**Target:** hemerythrin-like protein from Bacteria

Target sequence: MTDQACPVEWTPDLSVGIEAIDDDHKTFFVVVDLMQSAIRENPQNLEAILRSSITILQEYVNGHFLREERAMEAAGYAKLEEHRALHEEFKAKAQQIIETFNKITDHDEQNKVAQKLAEVVHSWICDHIAKVDMAYKDSLKAEHVDSRPLAFLSQEADEGGDDNDFDLLSMIPEDGPH

Starting binder sequence: SLMLKIARLLVKYLKPNLKYAKKQGIDSEYYKQLEKLTEQLIEVLEQEDEDEEDEKEKESEAAEIHLQLSDIMERRR

Predicted structure:
């Protein structure tokens, strides 16, 4: 229907047939729309809005990718590792842009970097859902899906969930010399 | 207001997790801080606005609490 254009909001054509995953996808569009609106309106509290949006985006992405990857693993989906690699690639790119945003003190440059982030996320989500997620539509069923709250899943992803064998706490210095 | 819309989205994200954690008997320092700040944010969001100055102050309080929530979520335990 609109496969050449990235829609502004989630549409039924993007459904993968699983309510928990469709709900995650809908929220991504809401967050991106809020970011784009803030950049366009340029309010006095723009920086606070952008930082808040980035926090939510990171939380949702981490929890959502874990939900999808667990569902694909439970279903025995043949392209799980290929799909997981796409998720890791996106997280790395988004993190690089976020780190650039955090280093910039000039507000005009912060706005430009935030616009780039919003565009990258929006384009990626649309393409990923329409092409990559849609490929698992006939393979995944509701019983494969971990439907626990996203914030709980996001916390597990930070702590090295099933797909990360590294203990994230072991990567943080516990005692410094001073 | 966009700041208030984003703050409400954060509450929508966190409340189910806090409820789930209580049902599971999870009572860590992280969850205690998360619950305290989320309740504070809810109180701010539920305040009645009488004029534009009240809304701007509400936005400032919401942003401050949101930043504190962001800090604890970004940090591991």
């Amino acid at each position: 229907m609109t496969d050449q254009a990235c829609p502004v909001e989630w549409t039924p054509d993007l459904s993968v047939g699983i309510e928990a995953i469709d709900d995650d996808h809908k929220t991504f569009f809401v967050v991106v729309d809020l970011m784009q609106s803030a950049i366009r309106e340029n309010p006095q509290n723009l920086e606070a809005i952008l930082r808040s949006s980035i926090t939510i985006l990171q939380e949702y992405v981490n929890g959502h990718f874990l939900r999808e990857e667990r569902a694909m693993e439970a279903a025995g989906y043949a392209k799980l590792e290929e799909h997981r690699a796409l998720h890791e690639e996106f997280k790395a790119k988004a993190q690089q842009i976020i780190e650039t945003f955090n280093k910039i003190t000039d507000h005009d440059e912060q706005n430009k970097v935030a616009q780039k982030l919003a565009e990258v996320v929006h384009s990626w989500i649309c393409d990923h859902i329409a092409k990559v997620d849609m490929a698992y539509k006939d393979s995944l069923k509701a019983e494969h899906v971990d439907s626990r709250p996203l914030a709980f899943l996001s916390q597990e992803a930070d702590e090295g969930g099933d797909d990360n064998d590294f203990d994230l706490l072991s990567m943080i210095p516990e005692d410094g010399p001073h | 207001s966009l700041m208030l819309k984003i703050a409400r989205l954060l509450v929508k994200y966190l409340k189910p997790n806090l409820k789930y954690a209580k049902k599971q008997g999870i009572d860590s320092e992280y969850y205690k801080q998360l619950e305290k700040l989320t309740e504070q944010l809810i109180e701010v969001l539920e305040q009645e606005d009488e004029d534009e100055e009240d809304e701007k102050e509400k936005e400032s309080e919401a942003a401050e609490i949101h930043l504190q929530l962001s800090d604890i979520m970004e940090r591991r335990r």

Everything that follows is computed: a model's reading of the interface, not a bench assay, supplies each structure and decides each outcome.

## Variant 1: positions 2, 20 and 59

This variant carries three substitutions: p.Leu2Met and p.Tyr20Phe in the binder's first helix, and p.Glu59Lys in its third. Engineered into the parent sequence, the trio is predicted to loosen binding to the target by a large margin, so the parent stays as it is.

Met2 keeps Leu2's contacts with target Ser37, Ala38 and Glu41, and Phe20 still covers Arg148, Pro149 and Phe152. Residue 59 only grazes target Asn45, before and after. Nearby, binder Asn17 loses its hydrogen bond to the backbone of target Phe152, which may contribute, but the contacts do not explain so large a drop.

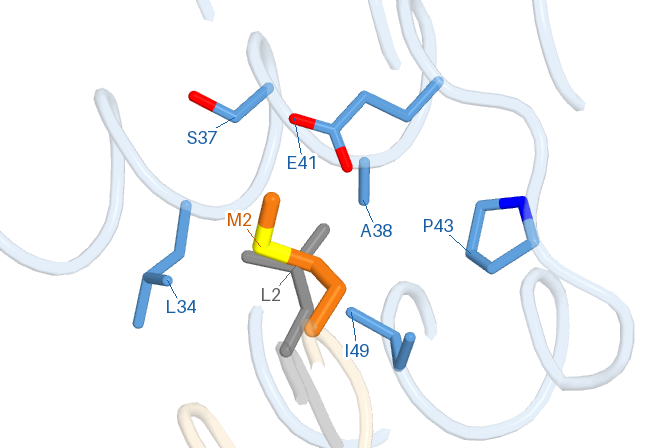
Close-up of p.Leu2Met beside target Leu34, Ser37, Ala38, Glu41, Pro43 and Ile49, with the old side chain in gray, the new one in orange and the target's residues in blue. Dashes in these pictures mark polar contacts in a single prediction; a bond that most other predictions lack is treated as absent in the text.

## Variant 2: positions 16, 17 and 66

Next come p.Pro16Met and p.Asn17Val in helix 1, with p.His66Trp in helix 3. The predicted affinity of this variant, set against the parent sequence, comes out about even, and the parent is kept.

Met16 holds on to target Pro149 and adds Phe152. Val17 gives up Asn17's contacts with Ala151 and Phe152, including the backbone hydrogen bond, and touches Gln155 instead. Trp66 reaches Ala48 and Ile49 as well as His66's old partner, Ser52. A plausible reading is that the larger nonpolar surface offsets the lost hydrogen bond.

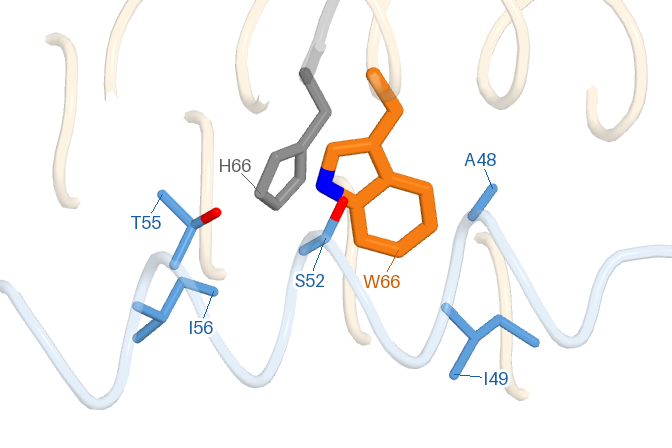
Close-up of p.His66Trp among target Ala48, Ile49, Ser52, Thr55 and Ile56.

## Variant 3: positions 16, 20 and 31

Here p.Pro16Arg and p.Tyr20Ala alter helix 1, and p.Tyr31Phe alters helix 2. For the binder carrying them, association with the target is predicted to be strongly disfavored relative to the parent sequence, which remains in place.

In the parent, Pro16 rests on target Pro149, Tyr20 covers Arg148, Pro149 and Phe152, and Tyr31 hydrogen-bonds to Gln155. The variant's placement on the target is too uncertain to assign new contacts. Alanine does lack the aromatic ring of Tyr20, and that loss of surface may be part of the problem.

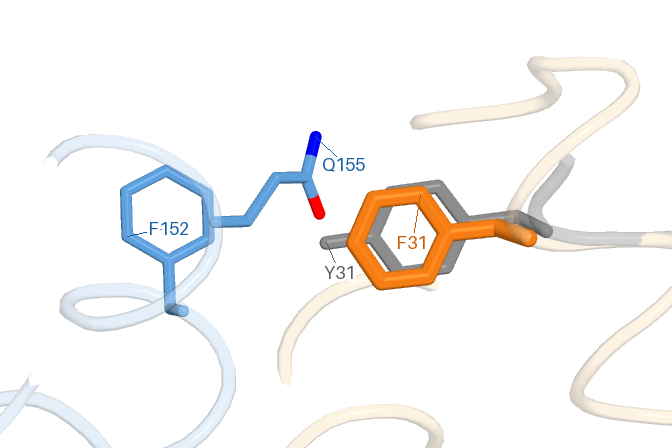
Close-up of p.Tyr31Phe near target Phe152 and Gln155, with the variant laid onto the earlier design's pose.

## Variant 4: positions 10, 26 and 77

The substitutions are p.Leu10Ile in helix 1, p.Ile26Val in the loop after it, and p.Arg77Gln at the C-terminal end. Predicted binding to the target is reduced, tentatively, and the parent sequence carries on.

Ile10 meets target Ile56 just as Leu10 does. Val26 loses a faint touch on Phe152, while Gln77 gains an equally faint one on Asp158, where Arg77 had no steady partner. These shifts are too small to account for the result.

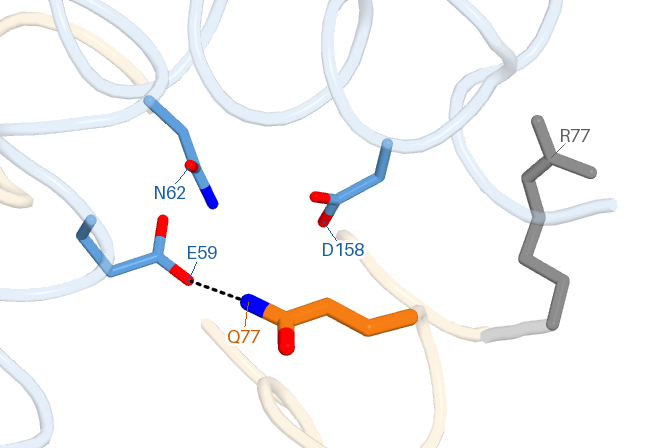
Close-up of p.Arg77Gln near target Glu59, Asn62 and Asp158, with the old binder laid onto the new pose.

## Variant 5: positions 2, 60 and 70

This variant combines p.Leu2His in helix 1 with p.Ser60Ala and p.Ser70Val in helix 3. Engineered into the parent sequence, the set is predicted to tighten binding to the target, a plain gain, and it becomes the new parent.

His2 keeps Leu2's contacts with target Ser37, Ala38 and Glu41, then adds Pro43 and a hydrogen bond to Ser37. Val70 trades Ser70's hydrogen bond with Thr55 for contacts with Arg51 and Ser52. Residue 60 has no steady target contact either way. Histidine's polarity probably suits the polar residues around position 2, though the three changes are not separated.

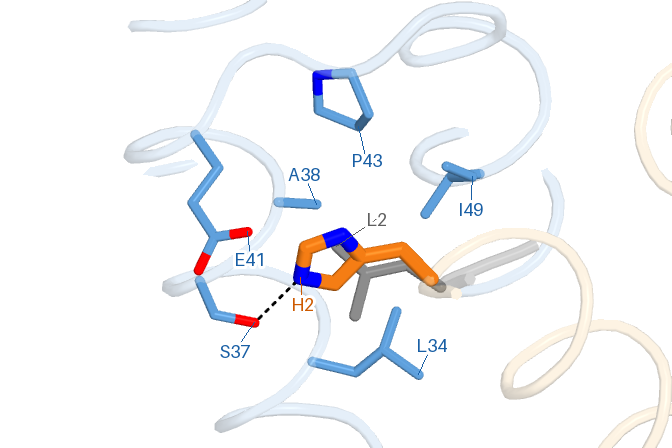
Close-up of p.Leu2His among target Leu34, Ser37, Ala38, Glu41, Pro43 and Ile49.

## Variant 6: positions 17, 31 and 76

On the new parent, the substitutions are p.Asn17Gln in helix 1, p.Tyr31Arg in helix 2 and p.Arg76His in helix 3. The predicted affinity of the variant comes out behind that of the parent sequence, which is retained.

Asn17 had been touching target Pro149 and Ala151 and hydrogen-bonding to the backbone of Ala151. Gln17 shifts toward Ala151 and Phe152 without that bond. Arg31 swaps Tyr31's contact with Phe152 for a hydrogen bond to Gln155, and His76 also hydrogen-bonds to Gln155. The new polar contacts apparently do not repay what is lost, perhaps because Gln17 is too long to replace Asn17 neatly.

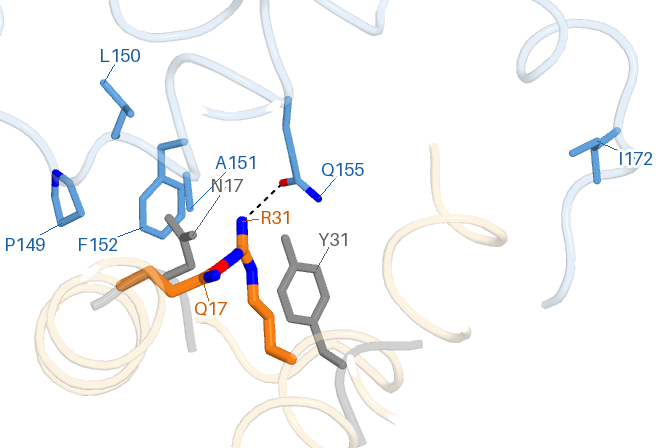
Close-up of p.Asn17Gln and p.Tyr31Arg near target Pro149, Leu150, Ala151, Phe152, Gln155 and Ile172.

## Variant 7: positions 13, 20 and 76

Two helix 1 tyrosines change, through p.Tyr13Ile and p.Tyr20Glu, together with p.Arg76Trp in helix 3. For this binder, association with the target is predicted to be disfavored relative to the parent sequence, so nothing is carried forward.

Tyr13 hydrogen-bonds to target Glu59 and lies against Glu59, Tyr60 and Leu150; Ile13 meets only Ile56. Glu20 stays near Arg148, Pro149 and Phe152, while Trp76 just brushes Gln155. Isoleucine cannot make the hydrogen bond to Glu59, a likely part of the cost.

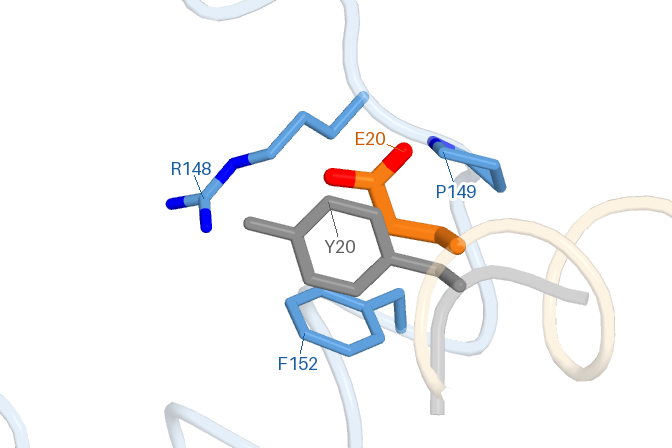
Close-up of p.Tyr20Glu beside target Arg148, Pro149 and Phe152.

## Variant 8: positions 2, 6 and 60

This variant has p.His2Met and p.Ile6Asn in helix 1 and p.Ala60Met in helix 3. Predicted binding to the target is greatly reduced, and the parent sequence stands.

Met2 loses His2's hydrogen bond to target Ser37 and its contact with Pro43. Asn6 forms hydrogen bonds to Ser52 and Ser53 and still touches Leu34 and Ile49, but no longer reaches Ile56. Met60, like Ala60, has no steady target contact. Elsewhere, the salt bridge between binder Asp71 and target Arg51 disappears. A polar side chain among target leucine and isoleucine is probably a poor exchange, even with two hydrogen bonds gained.

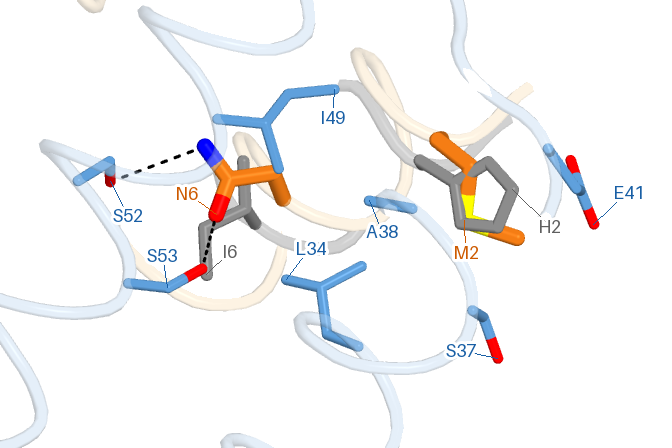
Close-up of p.His2Met and p.Ile6Asn near target Leu34, Ser37, Ala38, Glu41, Ile49, Ser52 and Ser53.

## Variant 9: positions 9, 17 and 77

The changes are p.Leu9Gly and p.Asn17Arg in helix 1, plus p.Arg77Gln at the C-terminal end. Engineered into the parent sequence, they are predicted to loosen binding to the target severely; the parent is unchanged.

Leu9 covers target Val30 and Val31, whereas Gly9 scarcely meets Val30. Arg17 forms a salt bridge with Glu59, the very residue Arg77 had paired with, while Gln77 moves to Thr55. The whole binder also shifts on the target, so no single contact can be blamed. Losing Leu9's nonpolar side chain is one reasonable suspect.

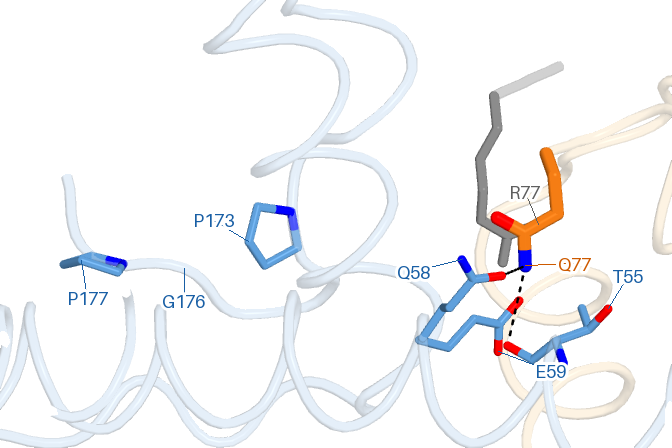
Close-up of p.Arg77Gln near target Thr55, Gln58, Glu59, Pro173, Gly176 and Pro177.

## Variant 10: positions 10, 26 and 76

This set joins p.Leu10Pro in helix 1, p.Ile26Phe in the following loop and p.Arg76Lys in helix 3. The predicted affinity of the variant comes out far behind that of the parent sequence, which is kept.

In the parent, Leu10 sits against target Ile56, Ile26 meets Phe152, and Arg76 has no steady partner. The variant has no dependable placement from which to read new contacts. Proline is a poor fit for the middle of a helix, so damage to helix 1 is a sensible inference.

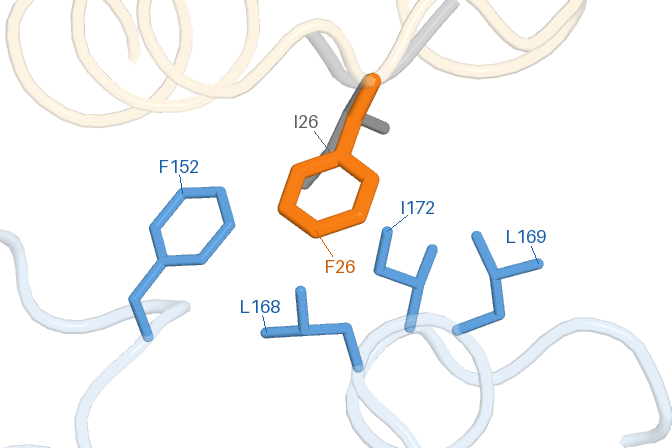
Close-up of p.Ile26Phe near target Phe152, Leu168, Leu169 and Ile172, with the variant laid onto the earlier design's pose.

## Variant 11: positions 74, 76 and 77

Three charged residues near the C-terminal end change: p.Glu74Tyr, p.Arg76Glu and p.Arg77Glu. For the binder carrying them, association with the target is predicted to be disfavored relative to the parent sequence, which continues.

Glu74 had a salt bridge with target Arg51; Tyr74 contacts Thr55 instead. Arg77 had paired with Glu59 and touched Gln58, but Glu77 finds no steady partner. Residue 76 has none before or after. Removing two opposite-charge pairs, and placing a negative charge at 77 near Glu59, plausibly explains the decline.

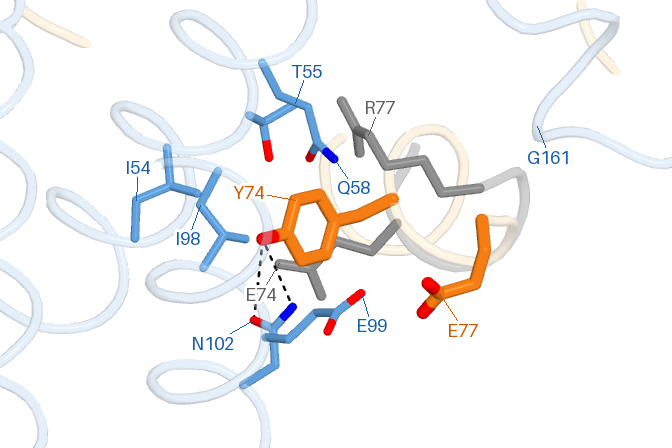
Close-up of p.Glu74Tyr and p.Arg77Glu near target Ile54, Thr55, Gln58, Ile98, Glu99, Asn102 and Gly161.

## Variant 12: positions 20, 60 and 76

The substitutions are p.Tyr20His in helix 1, with p.Ala60Gln and p.Arg76Glu in helix 3. Predicted binding to the target is much reduced, leaving the parent sequence in place.

His20 retains target Pro149 and Phe152 but loses Arg148. Gln60 barely grazes Asn45, and Glu76 makes no steady contact. Asn17's hydrogen bond to the backbone of Ala151 also vanishes. Histidine is smaller than tyrosine, which may leave this patch less well covered.

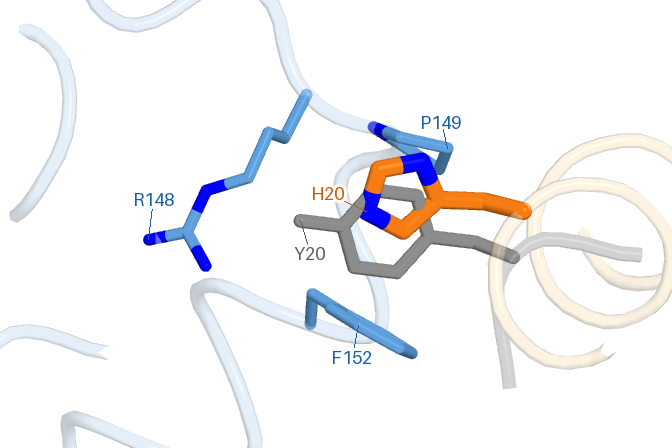
Close-up of p.Tyr20His beside target Arg148, Pro149 and Phe152.

## Variant 13: positions 20, 21 and 70

Here p.Tyr20Ala and p.Ala21Val sit side by side in helix 1, and p.Val70Tyr lies in helix 3. Engineered into the parent sequence, they are predicted to loosen binding to the target by a wide margin, and the parent persists.

Ala20 and Val21 both lose steady contact with the target, so Arg148, Pro149 and Phe152 are uncovered by this pair. Tyr70 gains hydrogen bonds to Arg51 and Asn102 but leaves Ser52. The binder shifts, and His2 loses its hydrogen bond to Ser37. Tyrosine's bulk at 70 may help push the helices out of place, though the effects cannot be separated.

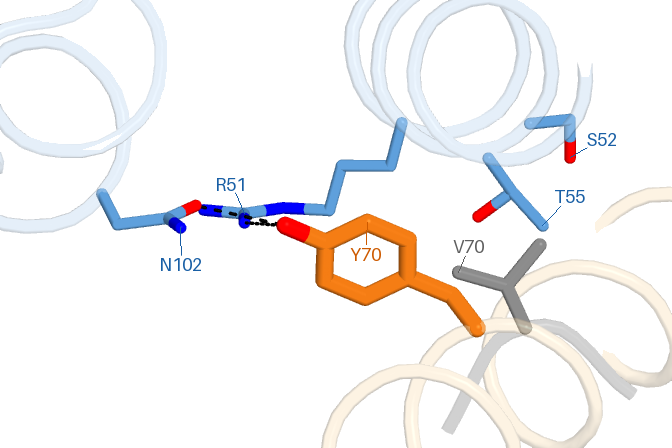
Close-up of p.Val70Tyr near target Arg51, Ser52, Thr55 and Asn102.

## Variant 14: positions 12, 20 and 31

This variant contains p.Lys12Asn and p.Tyr20Val in helix 1 and p.Tyr31Met in helix 2. Its predicted affinity comes out far behind that of the parent sequence, which is not replaced.

Lys12 only brushes target Thr27, and Asn12 makes no steady contact. Val20 leaves Arg148, Pro149 and Phe152 altogether, while Met31 moves from Phe152 to Phe166. Valine is nonpolar but much smaller than tyrosine, so it probably cannot span the patch that Tyr20 covers.

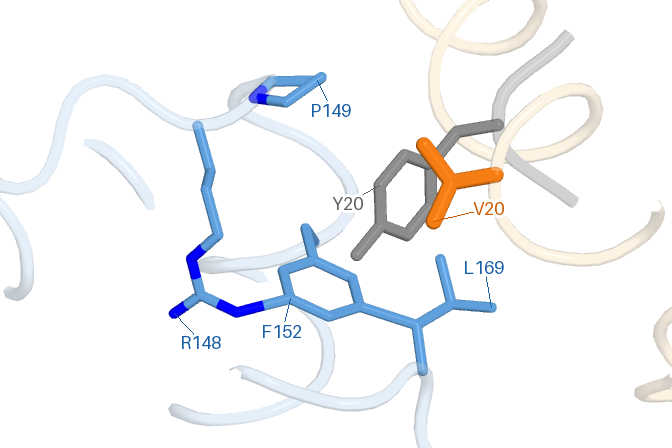
Close-up of p.Tyr20Val near target Arg148, Pro149, Phe152 and Leu169.

## Variant 15: positions 9, 20 and 21

All three substitutions fall in helix 1: p.Leu9Pro, p.Tyr20Pro and p.Ala21Val. For this binder, association with the target is predicted to be heavily disfavored relative to the parent sequence, which is carried on.

The parent uses Leu9 against target Val30 and Val31, Tyr20 against Arg148, Pro149 and Phe152, and Ala21 against Phe152. No trustworthy arrangement emerges for the variant, so its contacts cannot be compared. Two prolines probably disturb the helix that presents these side chains.

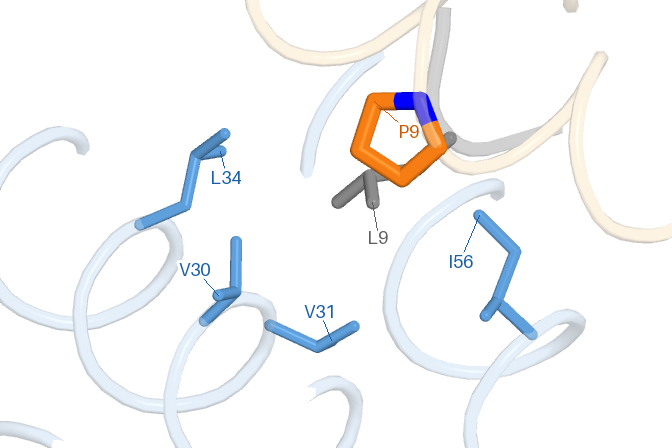
Close-up of p.Leu9Pro near target Val30, Val31, Leu34 and Ile56, with the variant laid onto the earlier design's pose.

## Variant 16: positions 3, 6 and 66

The changes are p.Met3Ile and p.Ile6Val in helix 1, with p.His66Ser in helix 3. Predicted binding to the target is improved, and by a large step, so this variant becomes the new parent sequence.

Ile3 keeps target Asn45 and Ile49 and adds Ala48. Val6 retains Leu34, Ile49, Ser52 and Ser53 but gives up Ile56. Ser66 loses His66's hydrogen bond to Ser52 and hardly touches it. Compact nonpolar side chains at 3 and 6 seem to suit this surface, although the contacts alone do not explain the size of the gain.

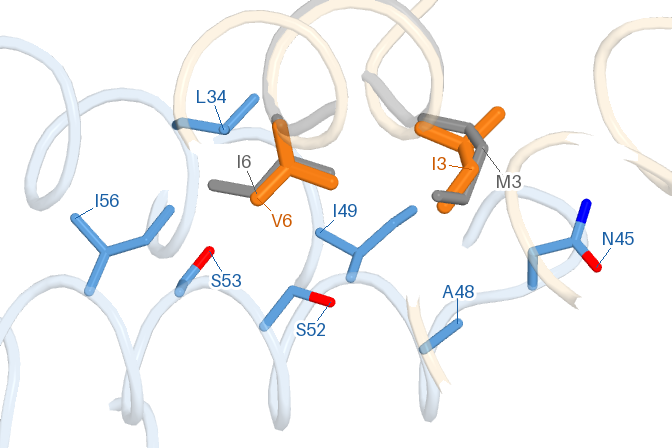
Close-up of p.Met3Ile and p.Ile6Val among target Leu34, Asn45, Ala48, Ile49, Ser52, Ser53 and Ile56.

## Variant 17: positions 31, 43 and 76

On this parent, p.Tyr31Trp and p.Glu43Ala alter helix 2, and p.Arg76His alters helix 3. Engineered in together, they are predicted to preserve binding to the target at about the same level, and the parent sequence is kept.

Tyr31 had only light touches on target Phe152 and Ile172; Trp31 settles against Ala151 and Phe152. Residue 43 has no steady contact in either form, and His76 loses Arg76's faint touches on Ile172 and Pro173. The added aromatic surface may simply balance small losses elsewhere.

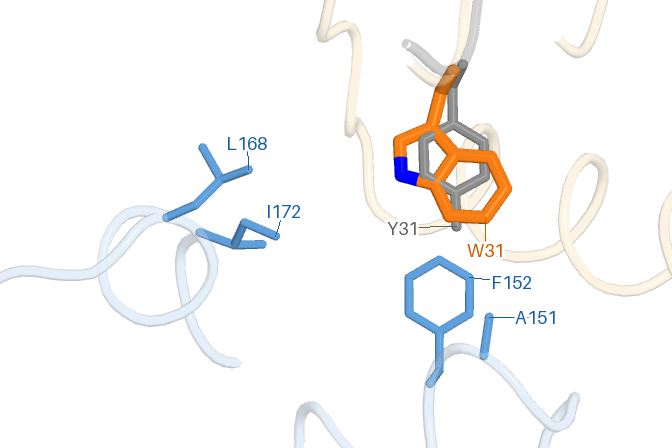
Close-up of p.Tyr31Trp near target Ala151, Phe152, Leu168 and Ile172.

## The overall best

The best design is the parent sequence set by variant 16. It differs from the starting binder by p.Leu2His, p.Met3Ile, p.Ile6Val, p.Ser60Ala, p.His66Ser and p.Ser70Val, and its predicted binding is far better than the start's.

Final binder sequence: SHILKVARLLVKYLKPNLKYAKKQGIDSEYYKQLEKLTEQLIEVLEQEDEDEEDEKEKEAEAAEISLQLVDIMERRR

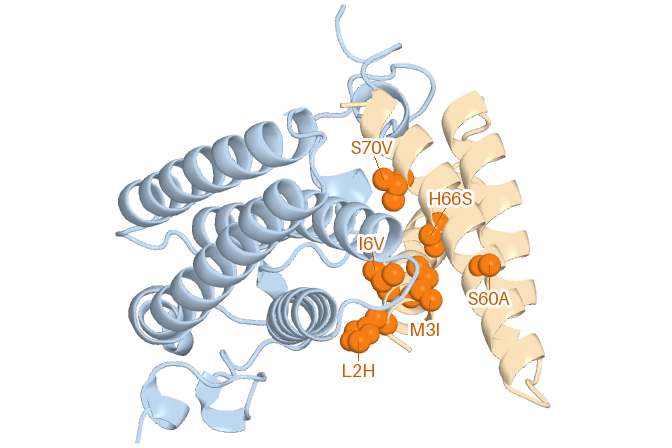
The whole final complex, with the target in pale blue, the binder in pale orange and the side chains that differ from the start shown as orange spheres.

## What this target wants from a binder

The predictions favor a first helix that does most of the work. Near its start, they favor histidine at 2, which can hydrogen-bond to target Ser37, and compact nonpolar residues at 3 and 6. Leucines at 9 and 10 meet target valines and isoleucine; glycine at 9, and proline at 9 or 10, appear only in variants with large predicted losses.

Farther along, Tyr13 pairs with target Glu59, and Asn17 hydrogen-bonds to the backbone of Ala151. Valine at 17 is tolerated in one combination, while glutamine and arginine accompany losses. Tyr20 gives the most consistent signal: phenylalanine, alanine, glutamate, histidine, valine and proline all appear in weaker variants, though never alone. A full-sized tyrosine over Arg148, Pro149 and Phe152 is the safest choice.

In the third helix, a small nonpolar valine at 70 looks preferable to bulky tyrosine. Charge should complement the target: Asp71 and Glu74 face Arg51, and Arg77 faces Glu59, so reversing charge there is best avoided. Positions 31, 66 and 76 look more forgiving, since each accepts a change in at least one variant that holds level or improves. Because every variant combines three substitutions, these remain preferences to test singly, not settled rules.